Student: A phenylalanine is the only aromatic residue at this site on a winged helix-turn-helix transcriptional regulator from a Geminicoccaceae bacterium.

The target is: MSRLLDLEHFVPFRLNRLAGEISRRLSFVYGERFGIDIPQWRVIVTLGDGRNARAQDIANHTRMHKSSVSRAVSRLIARGLVERSSNDLDRREAPLQLTAEGERIFAELAPVVLDFEQCFLEGLEIGDRRSLQLLLDRLERKLGIGDT

The starting minibinder is: MSKYVLRAFLKHLSTIARLRRKIANGEELSDEEQREYVKALRLAAFFARRYFRRNGGTIEDLVAELAEVARQ

In silico complex, binder last:
């Protein structure tokens, strides 16, 4: 038997599996409450974090394919949660923002997703939570994931 | 920032003020109150950061806007 990697000790695999499971479980929180899927959530969170963003900026920030962002944005616009600014020269490149209803939903979801995080981290001592943040910071710096 | 978001922000600030008053009076926070306090701090910081990213300005500008919403 030729197994090049022991996946249970291969950090990239473990991180990817963990992130996928967290994302899946978090999606039940916002999905049940507002019928929002994972791509839509990522768009809402990005726009809720403070500035109008073009679809390209959202794709870069969330590590989503442009087509997935485009589909999520179209559905959110149809639901009245996201809108484009009035740039008639290139509507696909126009900055996006949350509507008033999108902002209301985001304000309702924020405390709920923080509750999810608290439950997810329950059982880790405060020192371990700090160490986790520090290790994530170090790995992200090593990979050049510096964010604005 | 919409009125709904500013009112949510005020609610989180009110929670912080209440729990800080307990601490200042020498009271210990229960485990639930400690979680509530940390959560409110994170939410308030998040909404403050959102305000400054969108509007710029100073803390005094934010306080003025929150005071206006609170009067309504």
């Amino acid at each position: 038997m030729s197994r090049l990697l022991d996946l249970e000790h291969f950090v990239p695999f473990r991180l990817n599996r963990l992130a996928g499971e967290i994302s899946r479980r978090l999606s039940f929180v916002y999905g049940e409450r507002f019928g929002i899927d994972i791509p839509q959530w990522r768009v809402i969170v990005t726009l809720g974090d403070g500035r109008n963003a073009r679809a390209q900026d959202i794709a870069n920030h969330t590590r989503m394919h442009k087509s997935s962002v485009s589909r999520a944005v179209s559905r959110l616009i149809a639901r009245g949660l996201v809108e484009r600014s009035s740039n008639d020269l290139d509507r696909r490149e126009a900055p996006l923002q949350l509507t008033a209803e999108g902002e209301r939903i985001f304000a309702e979801l924020a405390p709920v997703v923080l509750d999810f995080e608290q439950c997810f981290l329950e059982g880790l001592e405060i020192g371990d939570r700090r160490s986790l943040q520090l290790l994530l910071d170090r790995l992200e710096r090593k990979l050049g994931i510096g964010d604005t | 920032m919409s009125k709904y978001v500013l009112r949510a922000f005020l609610k989180h600030l009110s929670t912080i003020a209440r729990l800080r008053r307990k601490i200042a009076n020498g009271e210990e926070l229960s485990d639930e109150e400690q979680r509530e306090y940390v959560k409110a701090l994170r939410l308030a910081a998040f909404f403050a950061r959102r305000y400054f990213r969108r509007n710029g300005g100073t803390i005094e500008d934010l306080v003025a806007e929150l005071a206006e919403v609170a009067r309504q």

How do they meet?

Tutor: Mainly through the binder's second helix, with help from its first. All structures and binding outcomes here are computational estimates, and none has been measured.

Student: The first design substitutes L43H and F46L in the binder's second helix. Leu43 touches target Ala110, Pro111 and Leu114, and Phe46 touches target Asp49 and Phe106. What happens?

Tutor: Predicted affinity decreases, and no reliable pose emerges. Histidine may be too polar for that nonpolar patch, though either substitution could be responsible.

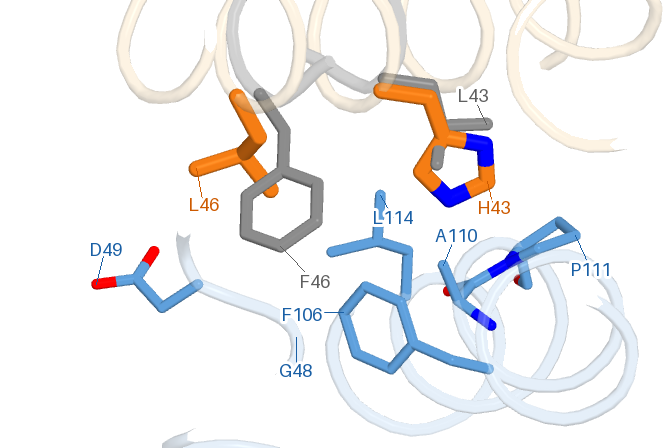
L43H and F46L are overlaid on the earlier pose near target Phe106 and Leu114, with old side chains gray, new ones orange and target residues blue. Each close-up shows one of several predicted models, with close polar atoms joined by dashes; the text follows the consensus of the predictions, so the two can differ.

Student: What about L43E with R50E? Leu43 covers that patch, while binder Arg50 hydrogen-bonds to the target backbone at Leu47 and Gly48 and salt-bridges target Glu103.

Tutor: The modelled interaction gets weaker, with no dependable placement. One carboxylate would face nonpolar groups and the other an acid, both plausibly unfavorable.

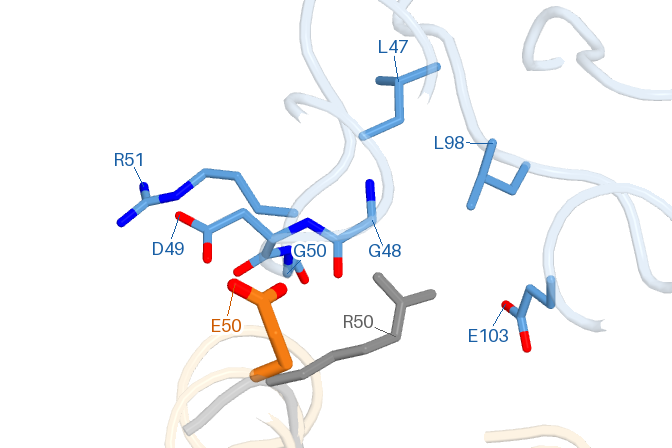
R50E is overlaid on the earlier pose near target Leu47, Gly48 and Glu103.

Student: And V5K with F46I? Val5, in the first helix, rests against target Glu103, and Phe46 against target Asp49 and Phe106.

Tutor: This is predicted to diminish binding. The pose is uncertain, but isoleucine's branching near the backbone may suit the helix poorly.

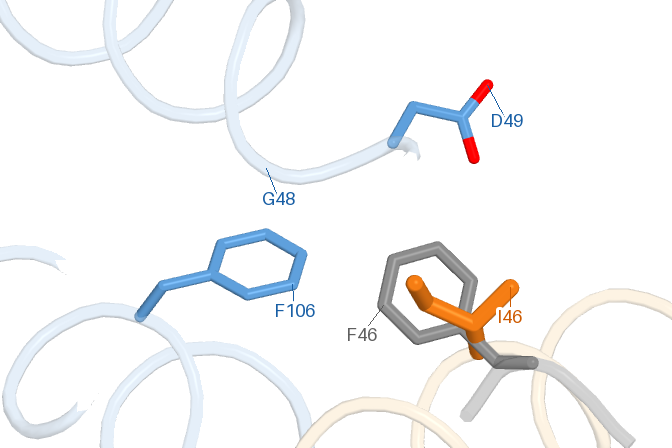
F46I is shown with target Gly48, Asp49 and Phe106.

Student: R50N and R54D replace arginines that touch target Gly48 and Gly50, respectively. How does that fare?

Tutor: It is predicted to bind more weakly and has no settled pose. Losing positive charge near target Asp49 and Glu103 may contribute.

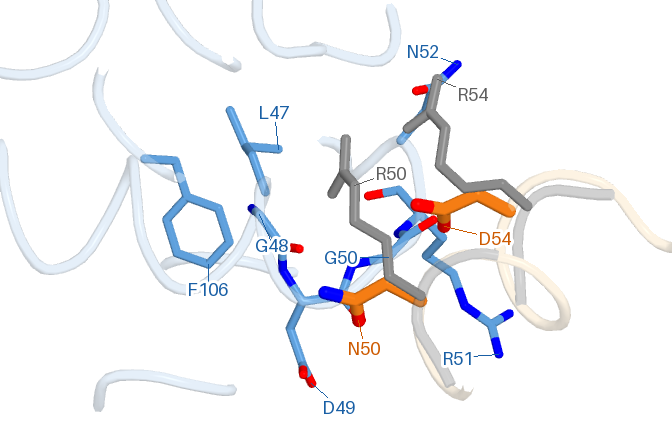
R50N and R54D are overlaid on the earlier pose near target Gly48, Asp49 and Gly50.

Student: What of L43Q with F46L, changing the residues against target Leu114 and Phe106?

Tutor: Predicted affinity decreases, so the start remains the current lead. No contacts can be trusted, but glutamine's amide would probably lack hydrogen-bond partners on the nonpolar patch.

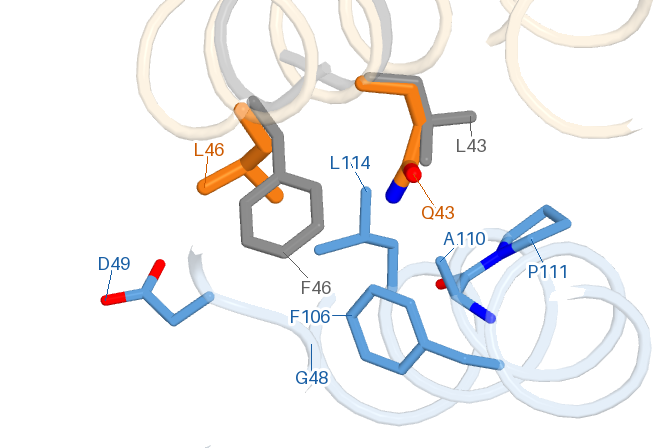
L43Q and F46L are overlaid on the earlier pose near target Phe106, Pro111 and Leu114.

Student: Suppose F46L comes with R54K. Phe46 touches target Asp49 and Phe106, and Arg54 touches Gly50 in a target loop.

Tutor: The modelled interaction gets stronger, making this the current lead. Leu46 keeps only the Phe106 contact, while Lys54 keeps Gly50 and adds a salt bridge to target Glu103, which may explain the gain. Since Leu46 is tolerated here, its earlier pairings probably suffered from losing Leu43.

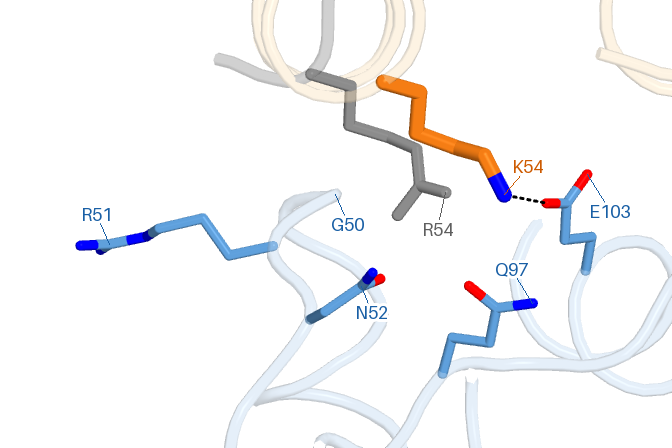
R54K is shown with target Gly50, Asn52 and Glu103.

Student: From there, what do L43N and R50Y do? Leu43 sits on the nonpolar patch, and Arg50 reaches target Leu47, Gly48, Gly50 and Glu103.

Tutor: They are predicted to diminish binding greatly, leaving no credible pose. Another polar replacement for Leu43 is suspect, though the tyrosine may contribute.

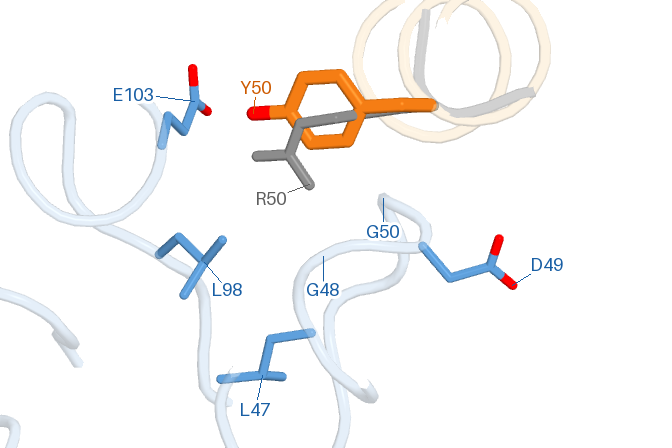
R50Y is overlaid on the earlier pose near target Gly48, Leu98 and Glu103.

Student: And R50Y with Q72E? Arg50 has those same partners, while the binder's terminal Gln72 has no lasting contact.

Tutor: Predicted affinity decreases sharply, and the placement is unresolved. Losing arginine's salt bridge and backbone hydrogen bonds may be costly in this sequence, but the added acid could matter too.

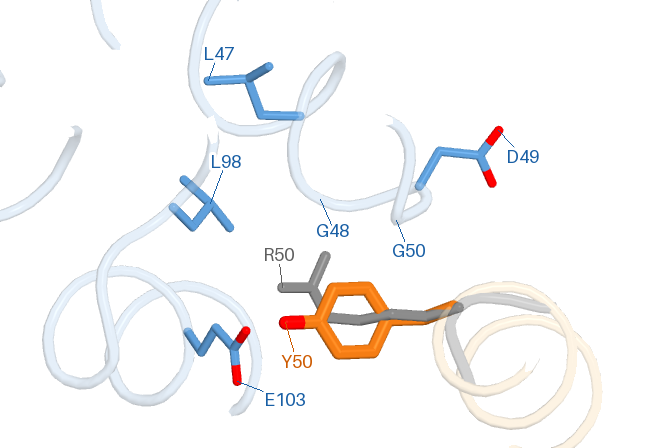
R50Y is superimposed on the earlier pose beside target Leu47, Gly48 and Glu103.

Student: What about H12Y with R50Y? His12, in the first helix, has no steady partner, and Arg50 still holds the target's backbone and Glu103.

Tutor: The pair is predicted to boost binding, and both carry forward. Tyr50 lies against target Gly48, Gly50 and Glu103, hydrogen-bonding to the last, while Tyr12 grazes target Pro111. Binder Ser2 gains contact with target Ala100 and a hydrogen bond to Glu103, and binder Tyr4 loses one to target Glu108. Tyr50's value apparently depends on its company, perhaps because Tyr12 shifts how the binder sits.

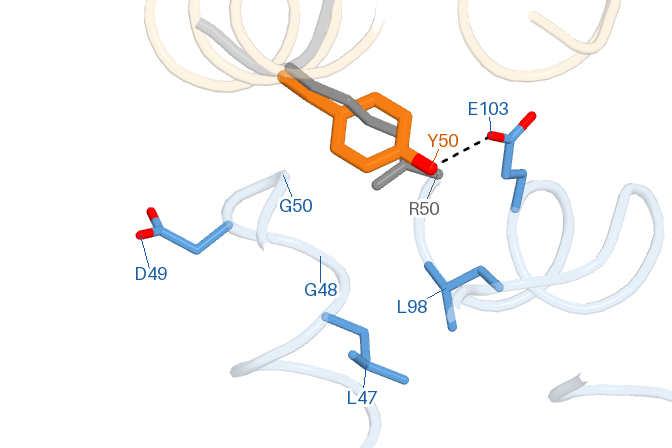
R50Y is shown with target Gly48, Gly50 and Glu103.

Student: How do L46K and F47Y fare? Both old residues touch target Phe106, and Phe47 also meets target Ala107.

Tutor: The modelled interaction gets much weaker, with no reliable pose. Burying a charge and a hydroxyl against that hydrophobic surface is probably expensive.

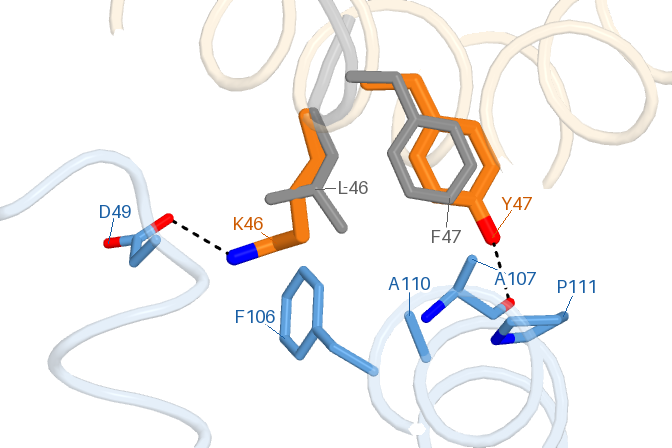
F47Y and L46K are shown with target Phe106, Ala107 and Ala110.

Student: And L46H with K54R? Leu46 touches target Phe106, while Lys54 now touches target Gly50 and hydrogen-bonds to target Asn52.

Tutor: This design is predicted to bind far more weakly. His46 retains Phe106 and hydrogen-bonds to target Gly48's backbone, while Arg54 trades the loop contacts for a salt bridge to Glu103. The new bonds may not repay those losses and the cost of stripping water from histidine.

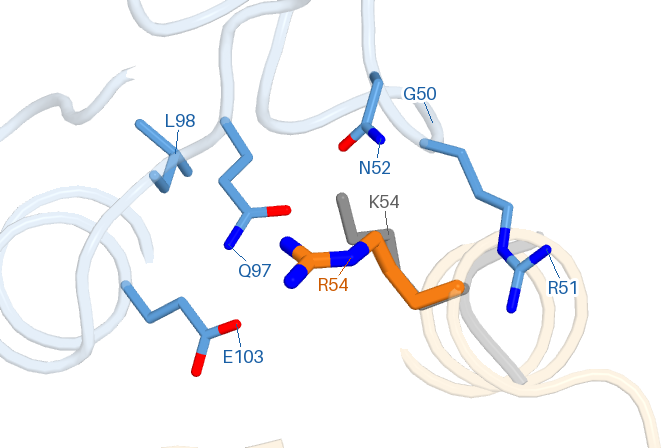
K54R is shown with target Gly50, Asn52 and Glu103.

Student: What about M1Y with F47N? Met1 only brushes target Glu103, and Phe47 covers target Phe106 and Ala107.

Tutor: A large decrease in predicted affinity follows, without a trustworthy pose. Small, polar asparagine probably cannot replace the ring's packing, although its effect is not isolated.

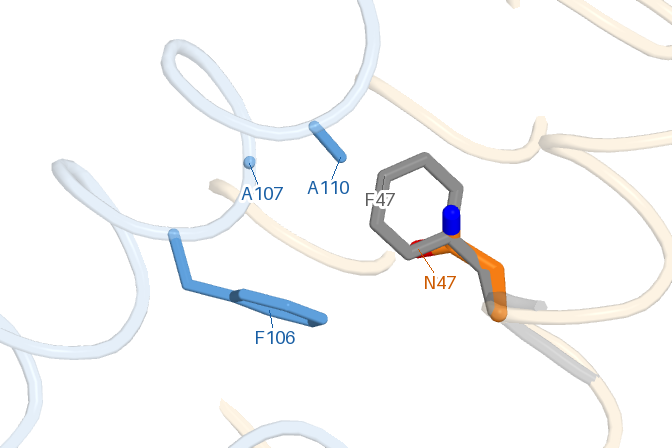
F47N is overlaid on the earlier pose near target Phe106, Ala107 and Ala110.

Student: Take V5I with E65A. Val5 touches target Glu103, and Glu65, in the third helix, has no steady contact.

Tutor: Predicted affinity increases, and this becomes the current lead. Ile5 keeps Glu103, and Ala65 gains no partner. Binder Tyr50 now reaches target Leu98, and binder Arg53 reaches target Arg51, suggesting a snugger fit that either substitution could cause.

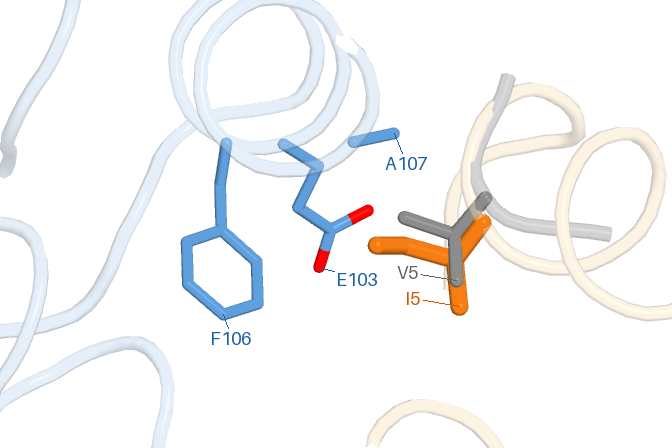
V5I is shown with target Glu103, Phe106 and Ala107.

Student: What happens with Y4R and R35D? Tyr4, in the first helix, leans on target Arg104, and Arg35, in the second, on target Gln118.

Tutor: The modelled interaction gets far weaker. Both contacts persist, and Arg4 and Asp35 add hydrogen bonds to target Ala100's backbone and Gln118, respectively. However, Arg4 sits close to Arg104, which likely repels it. Binder Ser2, Tyr50 and Arg53 also lose their respective contacts with target Ala100, Leu98 and Arg51.

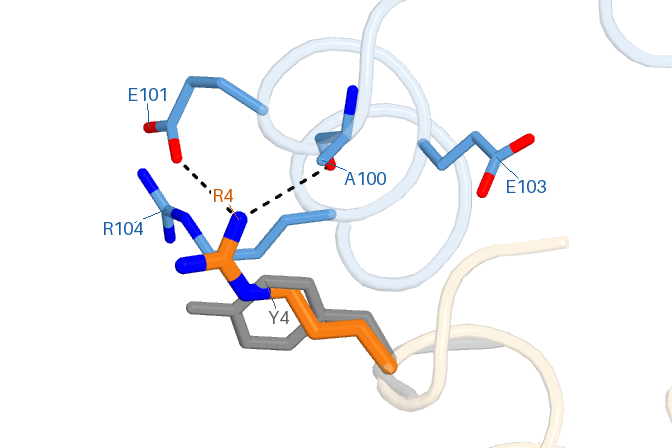
Y4R is shown with target Ala100, Glu103 and Arg104.

Student: And Q34R with K54R? Gln34, in the second helix, lacks a steady partner, while Lys54 touches target Gly50 and hydrogen-bonds to target Asn52 and Gln97.

Tutor: Predicted affinity is about unchanged, so the current lead stays. Arg34 finds no partner, and Arg54 preserves lysine's contacts while also resting against Gln97. That hints that histidine was the larger problem when L46H accompanied K54R.

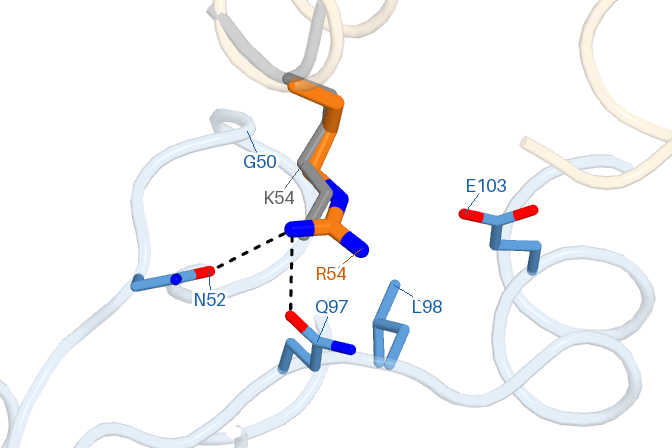
K54R is shown with target Gly50, Asn52 and Gln97.

Student: What of F9I and N55T, in the first and second helices? Neither old residue steadily touches the target.

Tutor: The design is predicted to bind more tightly, and both are kept. Neither new residue makes a steady contact, though binder Phe47 gains target Ala110. Direct contacts do not explain this, so the effect may come through the binder's own packing.

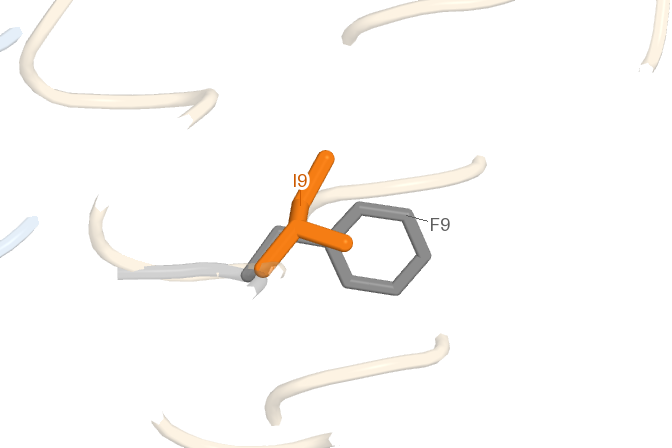
F9I is shown with no target residue near enough to draw.

Student: Which design is best overall?

Tutor: That one, which is predicted to bind far more tightly than the start. It carries V5I, F9I, H12Y, F46L, R50Y, R54K, N55T and E65A.

Its sequence is: MSKYILRAILKYLSTIARLRRKIANGEELSDEEQREYVKALRLAALFARYYFRKTGGTIEDLVAALAEVARQ

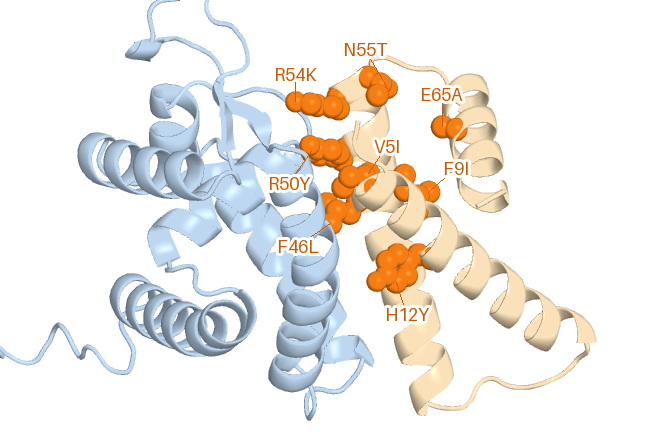
The final complex shows the target in pale blue and the binder in pale orange, with side chains that differ from the start as orange spheres.

Student: So what does this target want from a binder?

Tutor: The predictions favor a hydrophobic center on the second helix, with Leu43, Leu46 and Phe47 covering target Phe106, Ala107, Ala110, Pro111 and Leu114. Positive residues flank it: binder Lys39 and Arg42 pair with target Asp115 and Glu117, and binder Arg49 and Arg53 with target Asp49, though none of these is varied.

Near the target's loop, they favor a long, positive hydrogen-bond donor at binder position 54, and arginine or tyrosine at 50, with tyrosine favored only alongside Tyr12. Binder Ser2 and Ile5 supply a hydrogen bond and nonpolar packing at target Glu103, while uncharged Tyr4 lies against target Arg104.

They disfavor polar or charged side chains at binder positions 43, 46 and 47, acids at 50 and 54, and a positive charge at 4. Because the substitutions all come in pairs, each single-position preference remains an inference.